The starting design was a 68-residue helical minibinder against a vertebrate dual specificity protein phosphatase. It lay with its N-terminal loop and first helix across several target loops, with its third helix supporting one edge.

Target sequence: TSGSQFEISVQALNELLANDNGLYSLPSCNYNEVFHGIYVGNAVIAQDIRKLQSLGITHIINAAEGSSLMHVNTSPDFYNGTGIVYYGIKANDTASFDLSSYFEDSSEFIDKALSQKDGRVFVHCLQGYSRSATLVIAHLMLRHKMDVKSAVCIVRQKREIGPNDGFLKQLCELNEKLALQGVIVTGT

Starting binder: MSSNNRKKIAVLAKIIYEVGKELGKTEELYEKLEDYLEELLEADDEDFAELFEEIIEIIEEFIKENLQ

In silico complex, binder last:
């Protein structure tokens, strides 16, 4: 075949993300709990402090920090007085953006949030579709020893997502790294 | 067209619809973007990225012009 192992793996992940017609659905909800205590959502919920508090959100990751149309212009100051702990990432939703450089730090932030009593983390970008979904998938791989297909399936079962192909490639690279380190267990 | 560009087109279509609806100017916005959108759908990957950014800039300017 003409495909490399990364190219074939990205194609396999896209097949898990596509609906039965081969099309990619946008999320139907502004937010979803995709794993215990981990929420993925869009800018509408990220800027709705009352809703975040009603959901018990204690920590937030803005995976699209910035002022452009494709970003969400929030900051620690936006959440002043709420008790919500903020972590911002100035990520672009492009295949060339190295989101993997944030995988460890974002996963540590999520893990710290969930280690607190009643801690809940909201991970968002503009649409809750690519940047934020990628970070949560990476977290499941790093902390729950899931391979990339399993992590993608778990999140996709709860929310329509579609990380860009560069992000999917970065997740495949993480998968290979974790497999070589013995962190990910091949199925039995 | 690549799966990545298909995903971006879906997001862009939603943005265009929401901006047009919120401003009450859906037809005006589409007419302003029509030629760019036709070019985007035919673009190779490199031209796609440039055209996508151009379209985003046009939408941002359209919003500024219609928020006074």
């Amino acid at each position: 075949t003409s495909g490399s192992q990364f190219e074939i793996s990205v194609q396999a992940l896209n097949e898990l993300l596509a609906n039965d017609n081969g099309l990619y659905s946008l999320p139907s909800c502004n937010y979803n709990e995709v794993f215990h205590g981990i929420y993925v959502g869009n800018a509408v919920i990220a800027q709705d402090i009352r809703k975040l508090q009603s959901l018990g959100i204690t920590h937030i990751i803005n995976a699209a920090e910035g002022s452009s149309l494709m970003h969400v212009n929030t900051s620690p100051d936006f959440y002043n007085g709420t008790g919500i702990v903020y972590y911002g990432i100035k990520a672009n939703d492009t295949a060339s953006f190295d989101l993997s450089s944030y995988f460890e730090d974002s996963s540590e932030f999520i893990d710290k949030a969930l280690s607190q009593k009643d801690g809940r983390v909201f991970v968002h970008c503009l649409q809750g579709y690519s940047r934020s979904a990628t970070l949560v998938i990476a977290h499941l791989m790093l902390r729950h020893k899931m391979d990339v297909k399993s992590a993608v399936c778990i999140v996709r079962q709860k929310r329509e997502i579609g990380p860009n192909d560069g992000f999917l490639k970065q997740l495949c690279e993480l998968n290979e790294k974790l497999a070589l380190q013995g962190v990910i267990v091949t199925g039995t | 067209m690549s799966s990545n560009n298909r995903k971006k087109i879906a997001v862009l279509a939603k943005i265009i619809y929401e901006v047009g609806k919120e401003l009450g100017k859906t037809e005006e916005l589409y007419e302003k973007l029509e030629d760019y959108l036709e070019e985007l759908l035919e673009a190779d990957d490199e031209d796609f990225a440039e055209l996508f950014e151009e379209i985003i800039e046009i939408i941002e300017e359209f919003i500024k012009e219609n928020l006074q």

All structures and binding effects here were computed, and none was measured.

The binder's Lys7 formed a salt bridge with target Asp165, hydrogen-bonded to target Asn14 and the Pro163 backbone, and lay against target Tyr24. Further along, binder Ala10 and Lys14 touched target Leu26, and binder Val11 met target Tyr129. The binder's Ile15, Ile56, Ile59 and Glu60 surrounded target Leu69.

## Design 1

Swapped into the starting design, Asn4His/Phe52Tyr/Ile56Met impaired predicted binding. In the binder, Asn4 had hydrogen-bonded to target Asp165, Ile56 had rested on target Leu69 and Met70, and Phe52 had no steady partner. The variant could not be placed reliably, so the cause remained unclear.

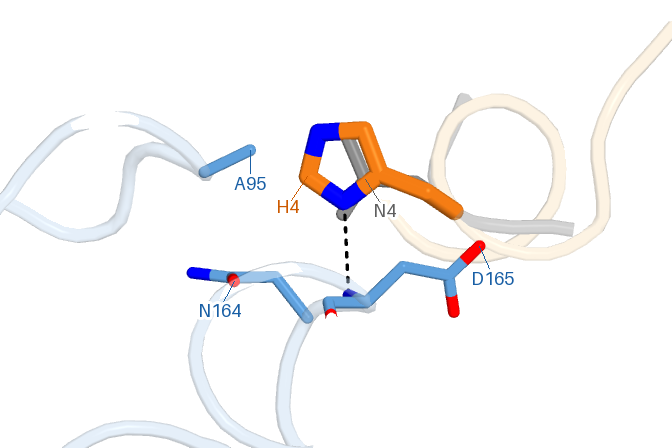
Asn4His near target Ala95, Asn164 and Asp165, with the old side chain gray, the new one orange and target residues blue. Throughout, dashed lines are the polar contacts of just the one model drawn; the discussion ignores those that don't recur across predictions.

## Design 2

With Lys8Gln/Lys14Arg, the binder was predicted to bind more strongly. In helix 1, Gln8 lost lysine's hydrogen bond to the target's Asp93 backbone. Arg14 stayed against target Leu26 and Gln127 but traded a hydrogen bond with Gln127 for one with the Pro27 backbone. Arginine's longer reach may suit that carbonyl, though neither swap was tested alone. This became the running best.

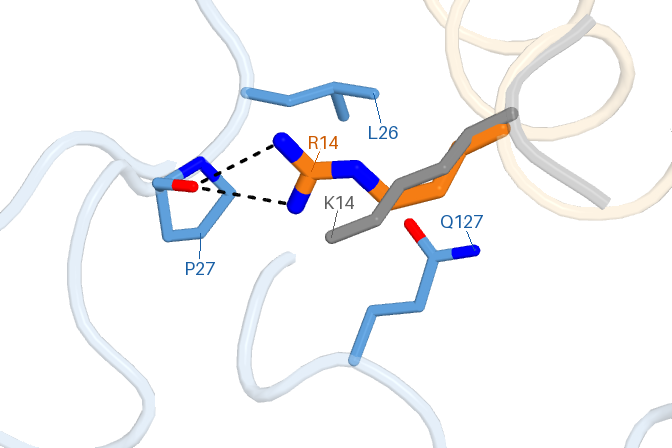
Lys14Arg beside target Leu26, Pro27 and Gln127.

## Design 3

The prediction for Ala10Ile/Arg14Asn/Phe52Tyr/Glu60Asp was a neutral change. Ile10 extended alanine's contact with target Leu26 to Tyr24 and Ser25. The shorter Asn14 kept only target Leu26, Asp60 lost the hydrogen bond to the target's Leu69 backbone, and Tyr52 drew away from target Met70. Gains and losses may have cancelled, and the running best stayed.

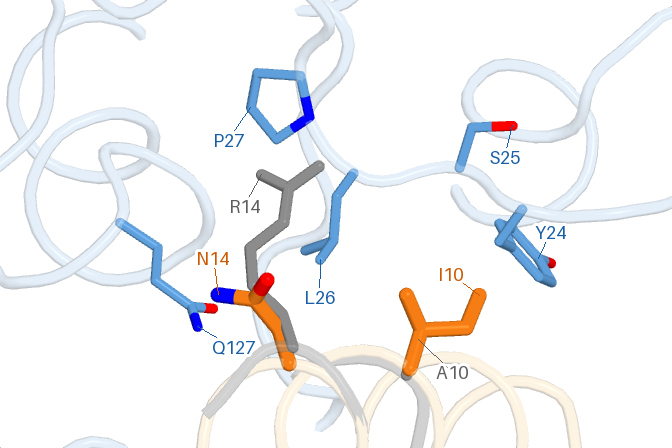
Ala10Ile and Arg14Asn along target Tyr24, Leu26, Pro27 and Gln127.

## Design 4

Put into the running best, Arg6Tyr/Lys7Arg/Arg14Tyr/Ile15Val sharply impaired predicted binding. These helix 1 positions had touched the target from Tyr24 and Asp165 across to Leu69, and no dependable placement emerged without the original residues. Arginine's broad tip may not fit where lysine's compact amine did, but any of the swaps could have been responsible.

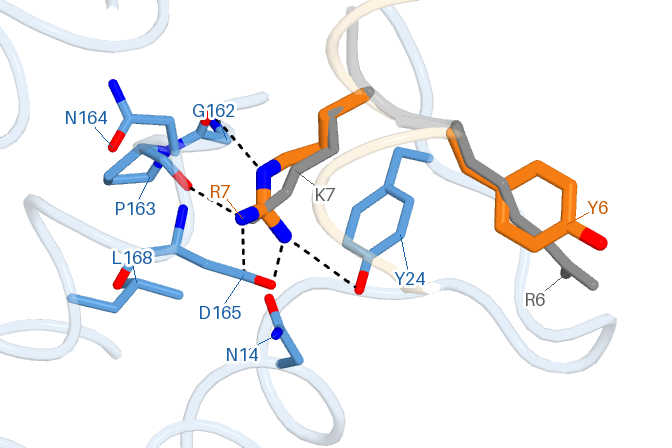
Lys7Arg and Arg6Tyr near target Asn14, Tyr24, Pro163 and Asp165.

## Design 5

Edited by Ala49Ser/Ile56Val, the binder was expected to bind about as strongly as the running best, which was retained. Position 49 had no steady contact either way. Val56, one carbon smaller, kept target Leu69 but lost Met70, suggesting some slack at this edge of helix 3.

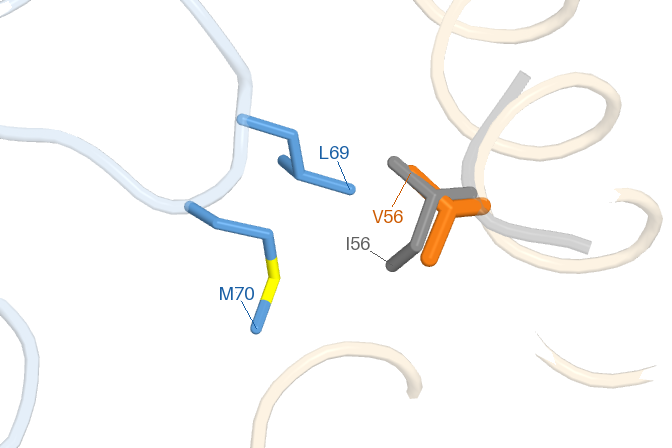
Ile56Val facing target Leu69 and Met70.

## Design 6

Asn4Glu/Val11Ile was a predicted setback. Glu4 kept the hydrogen bond to the target's Asp165 backbone but brought negative charge near that acidic side chain, a plausible penalty. Ile11 still met target Tyr129 and added a backbone hydrogen bond to Gln127, while binder Phe52 lost target Met70.

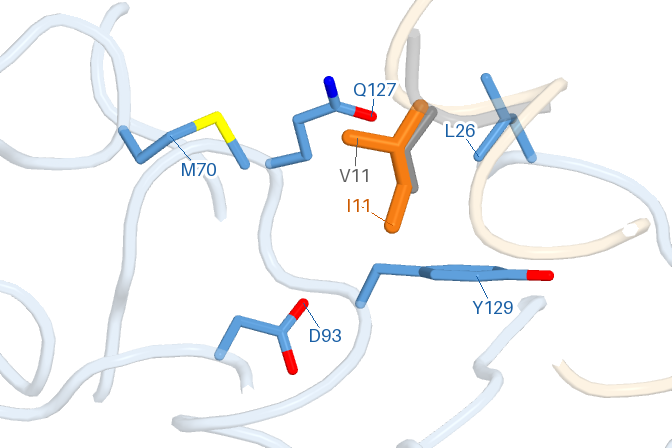
Val11Ile near target Leu26, Gln127 and Tyr129.

## Design 7

Introducing Asn4Asp/Arg14Leu weakened modelled binding. Asp4 also sat close to the like charge of target Asp165. Leu14 lay against target Leu26, Pro27 and Gln127, but its hydrocarbon side chain could not replace arginine's hydrogen bond. Helix 3 loosened too, losing target Met70 and the hydrogen bond to Leu69.

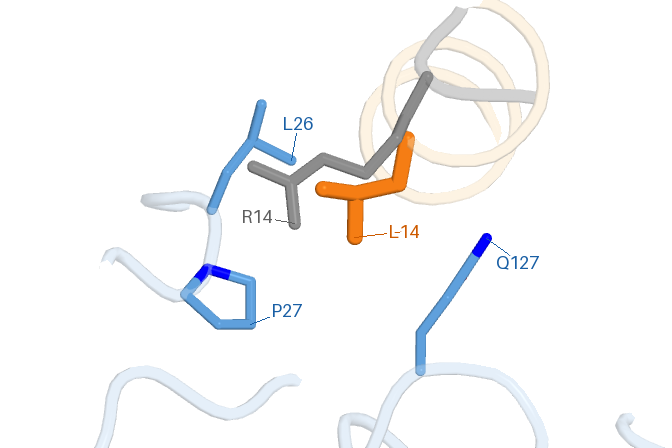
Arg14Leu against target Leu26, Pro27 and Gln127.

## Design 8

With Lys7Arg/Val11Asp/Phe52Val/Ile56Ala, the binder was predicted to bind far less strongly, and its placement was uncertain. Asp11 put a charge where valine had covered target Tyr129, which is probably costly. The swaps also altered Lys7's polar network and shrank the helix 3 side chains that had met target Met70.

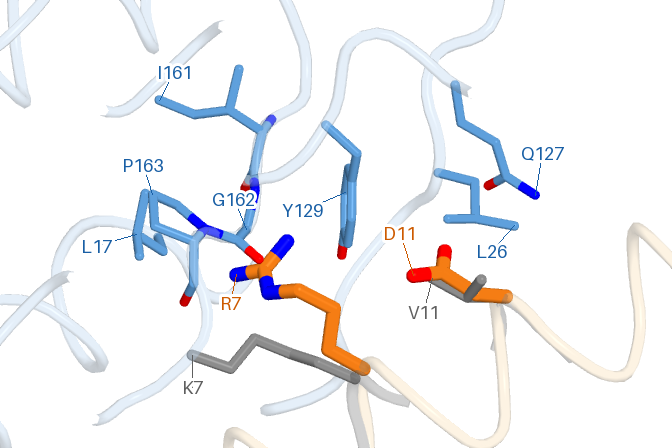
Lys7Arg and Val11Asp near target Leu26, Tyr129 and Pro163, with the variant laid onto the earlier design's pose.

## Design 9

The computed verdict on Asn4Asp/Ala10Leu/Phe48Tyr/Ala49Asp was a large improvement. Leu10 touched both Tyr24 and Leu26 of the target, where alanine had reached only Leu26. Unlike in design 7, Asp4 hydrogen-bonded to target Tyr24 and avoided the close charge pairing with Asp165, while still bonding to it through its own backbone.

Binder Ser3 lost its hydrogen bonds, and positions 48 and 49 had no steady contacts before or after. Leu10 and Asp4 may have cooperated around the target's tyrosine, though neither was isolated. This became the running best.

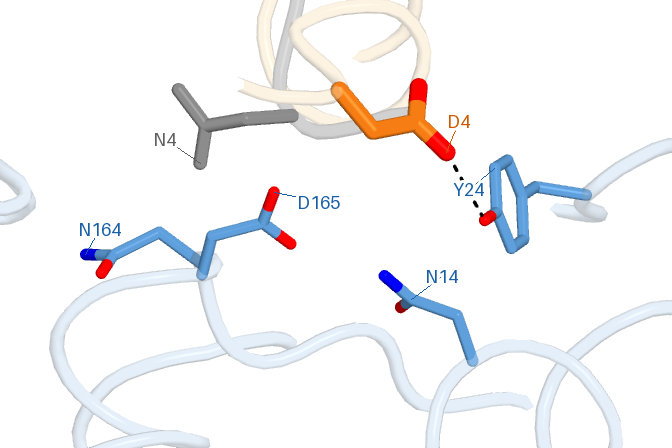
Asn4Asp among target Asn14, Tyr24, Asn164 and Asp165.

## Design 10

Swapped into the running best, Asp4Asn/Gln8Met/Leu10Ala/Ile56Val greatly reduced predicted binding. Asn4 and Ala10 both let go of target Tyr24, and Met8 only grazed target Asn164, where glutamine had rested. Val56 kept isoleucine's partners. Renewed contacts from binder Ser3 apparently could not compensate.

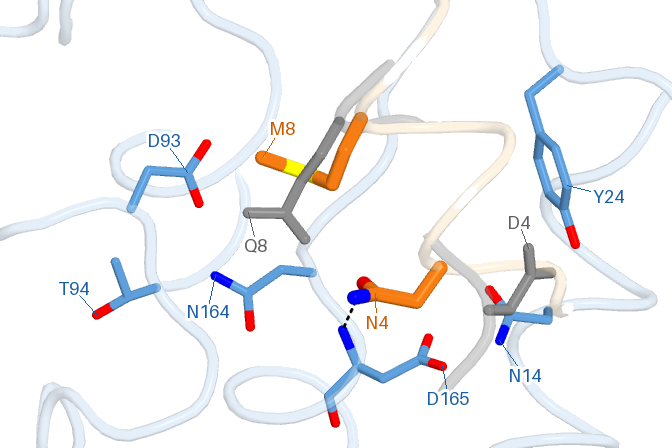
Asp4Asn and Gln8Met near target Tyr24, Asp93, Asn164 and Asp165.

## Design 11

Carrying Leu10Met/Phe52Tyr, the binder was expected to bind less strongly. Met10 kept target Tyr24 and Leu26 and added Ser25, while Tyr52 still touched target Met70. The contacts did not explain the drop.

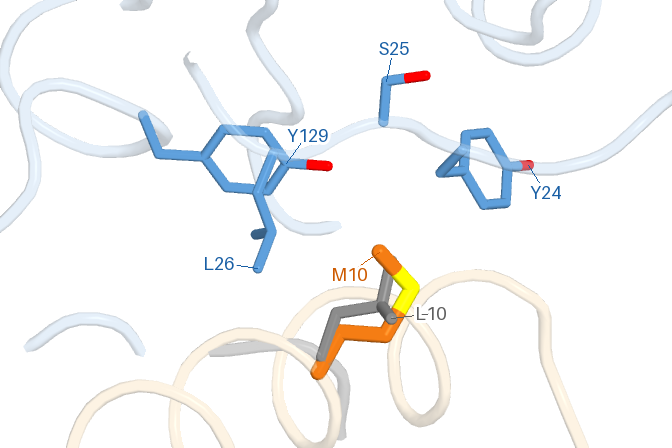
Leu10Met beside target Tyr24, Ser25 and Leu26.

## Design 12

Ser3Arg/Ile15Thr/Ile59Val came out as a predicted improvement. In the N-terminal loop, Arg3 reached target Ala95 and Asp165, bringing positive charge toward an acid that serine had only brushed. Thr15 gave up target Met70 and Leu126 but kept Leu69 and hydrogen-bonded to Gln127, which isoleucine's side chain cannot do.

Val59 still met target Leu69, and binder Glu18 gained a hydrogen bond to target Gln127. The polar gains may have outweighed the lost hydrophobic contact. All three swaps entered the running best.

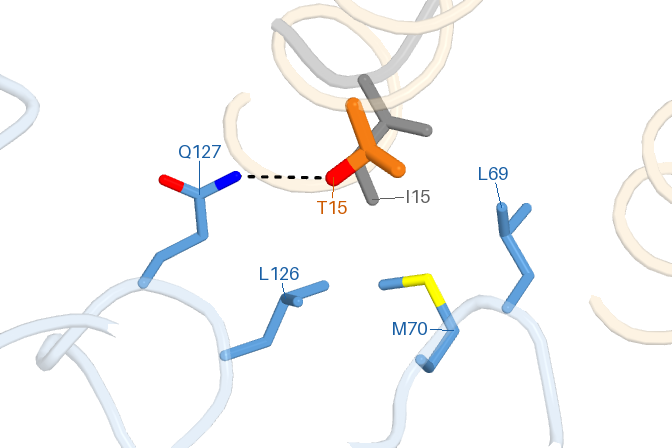
Ile15Thr among target Leu69, Met70, Leu126 and Gln127.

## Design 13

Applied to the running best, Arg3Ser/Arg14Lys/Ile56Val strongly impaired modelled binding. Ser3 lost target Ala95, and Lys14 lost the hydrogen bond to the target's Pro27 backbone, while Val56 kept isoleucine's contacts. Binder Asp4 also left target Tyr24 for the like charge of Asp165, so its favorable placement seemed to depend on the surrounding residues.

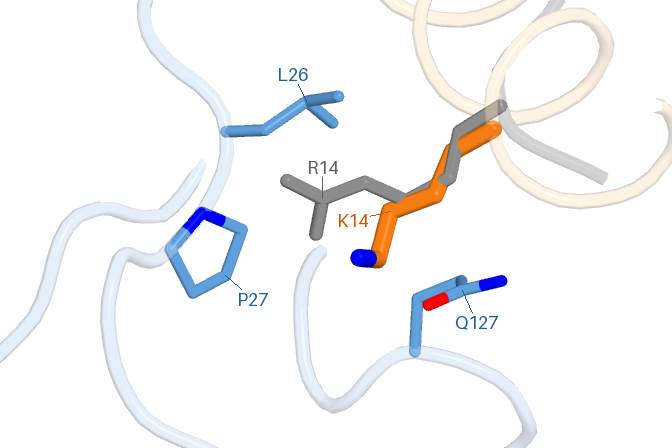
Arg14Lys next to target Leu26, Pro27 and Gln127.

## Design 14

With Arg3Ser/Asp4Asn/Gln8Met, binding was predicted to be much weaker. Ser3 and Asn4 hydrogen-bonded to target Asp165, but arginine's contact with target Ala95 and aspartate's bond to target Tyr24 were gone. Gln8 had by now been hydrogen-bonding to target Asp93 and the Gly162 backbone. Methionine, lacking an amide, merely leaned on Asp93, which probably added to the loss.

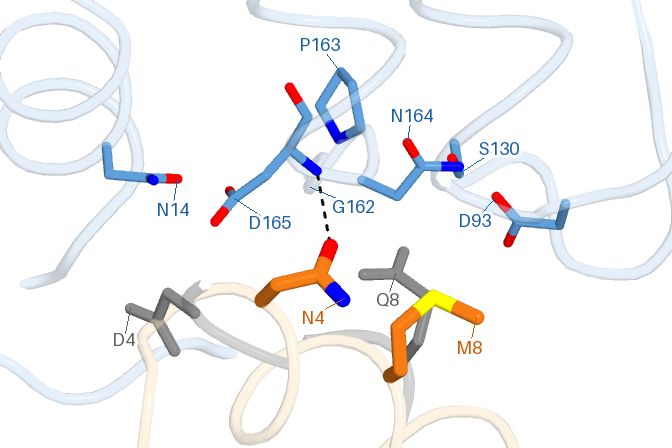
Gln8Met and Asp4Asn near target Asp93, Gly162, Asn164 and Asp165.

## Design 15

The prediction for Arg3Ser/Leu10Ala was a setback. Ser3 had no steady contact, and Ala10 retained only target Leu26. Binder Asp4 and Arg6 lost target Tyr24 as well, consistent with the larger residues helping to seat this end of the binder.

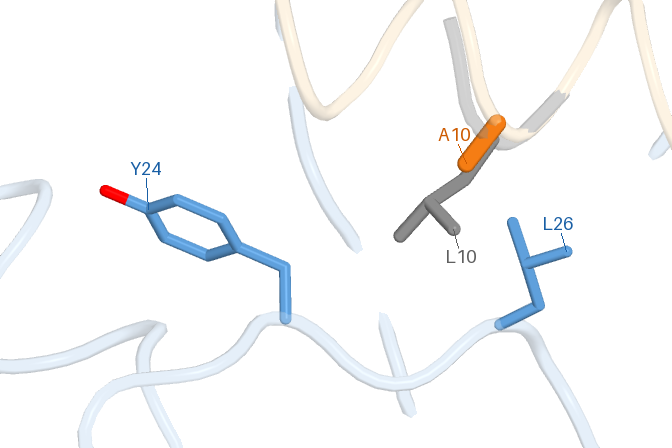
Leu10Ala opposite target Tyr24 and Leu26.

## Design 16

Swapped into the running best, Glu18Arg/Ile56Val/Glu60Ala lowered predicted binding. Arg18 lost glutamate's hydrogen bond to target Gln127, and Ala60 no longer reached target Leu69. Val56 kept target Leu69 and Met70, making the glutamate swaps the likelier cause.

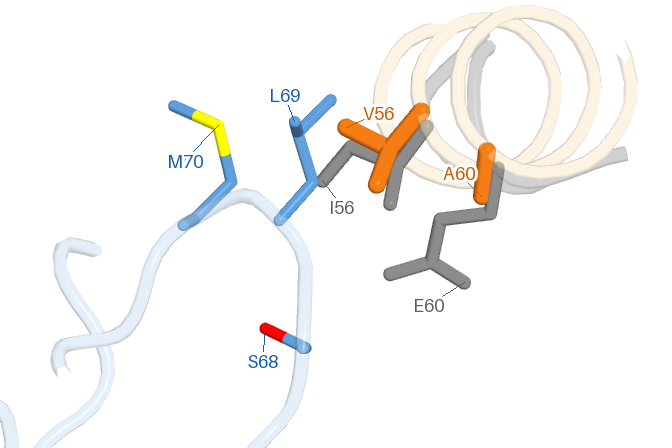
Ile56Val and Glu60Ala beside target Ser68, Leu69 and Met70.

## What the predictions favor

Design 12 was the best overall, with a confidently modelled interface and much better predicted binding than the start. It carried Ser3Arg/Asn4Asp/Lys8Gln/Ala10Leu/Lys14Arg/Ile15Thr/Phe48Tyr/Ala49Asp/Ile59Val.

Final binder: MSRDNRKQILVLARTIYEVGKELGKTEELYEKLEDYLEELLEADDEDYDELFEEIIEIVEEFIKENLQ

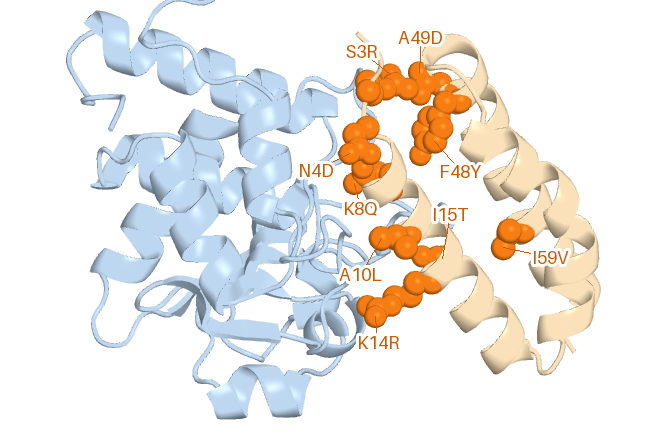
The final complex, with the target pale blue, the binder pale orange and side chains that differ from the start as orange spheres.

Most of the interface came from the binder's N-terminal loop and first helix. The predictions favored Arg3 and Lys7 near target Asp165, Asp4 bonded to target Tyr24, and Leu10 spanning target Tyr24 and Leu26, with a small hydrophobic residue at 11 against target Tyr129.

The polar partners they favored were Gln8 for target Asp93 and Gly162, Arg14 for the target's Pro27 backbone, and Thr15 and Glu18 for target Gln127. On helix 3, they favored branched hydrophobic residues at 56 and 59 around target Leu69, with Glu60 reaching its backbone.

The predictions argued against an acid at 4 that crowds target Asp165, methionine at 8, and returning to serine at 3 or alanine at 10. Arginine at 7 and aspartate at 11 appeared only in designs with far weaker predicted binding. Because swaps always came in groups, each of these preferences remains an inference.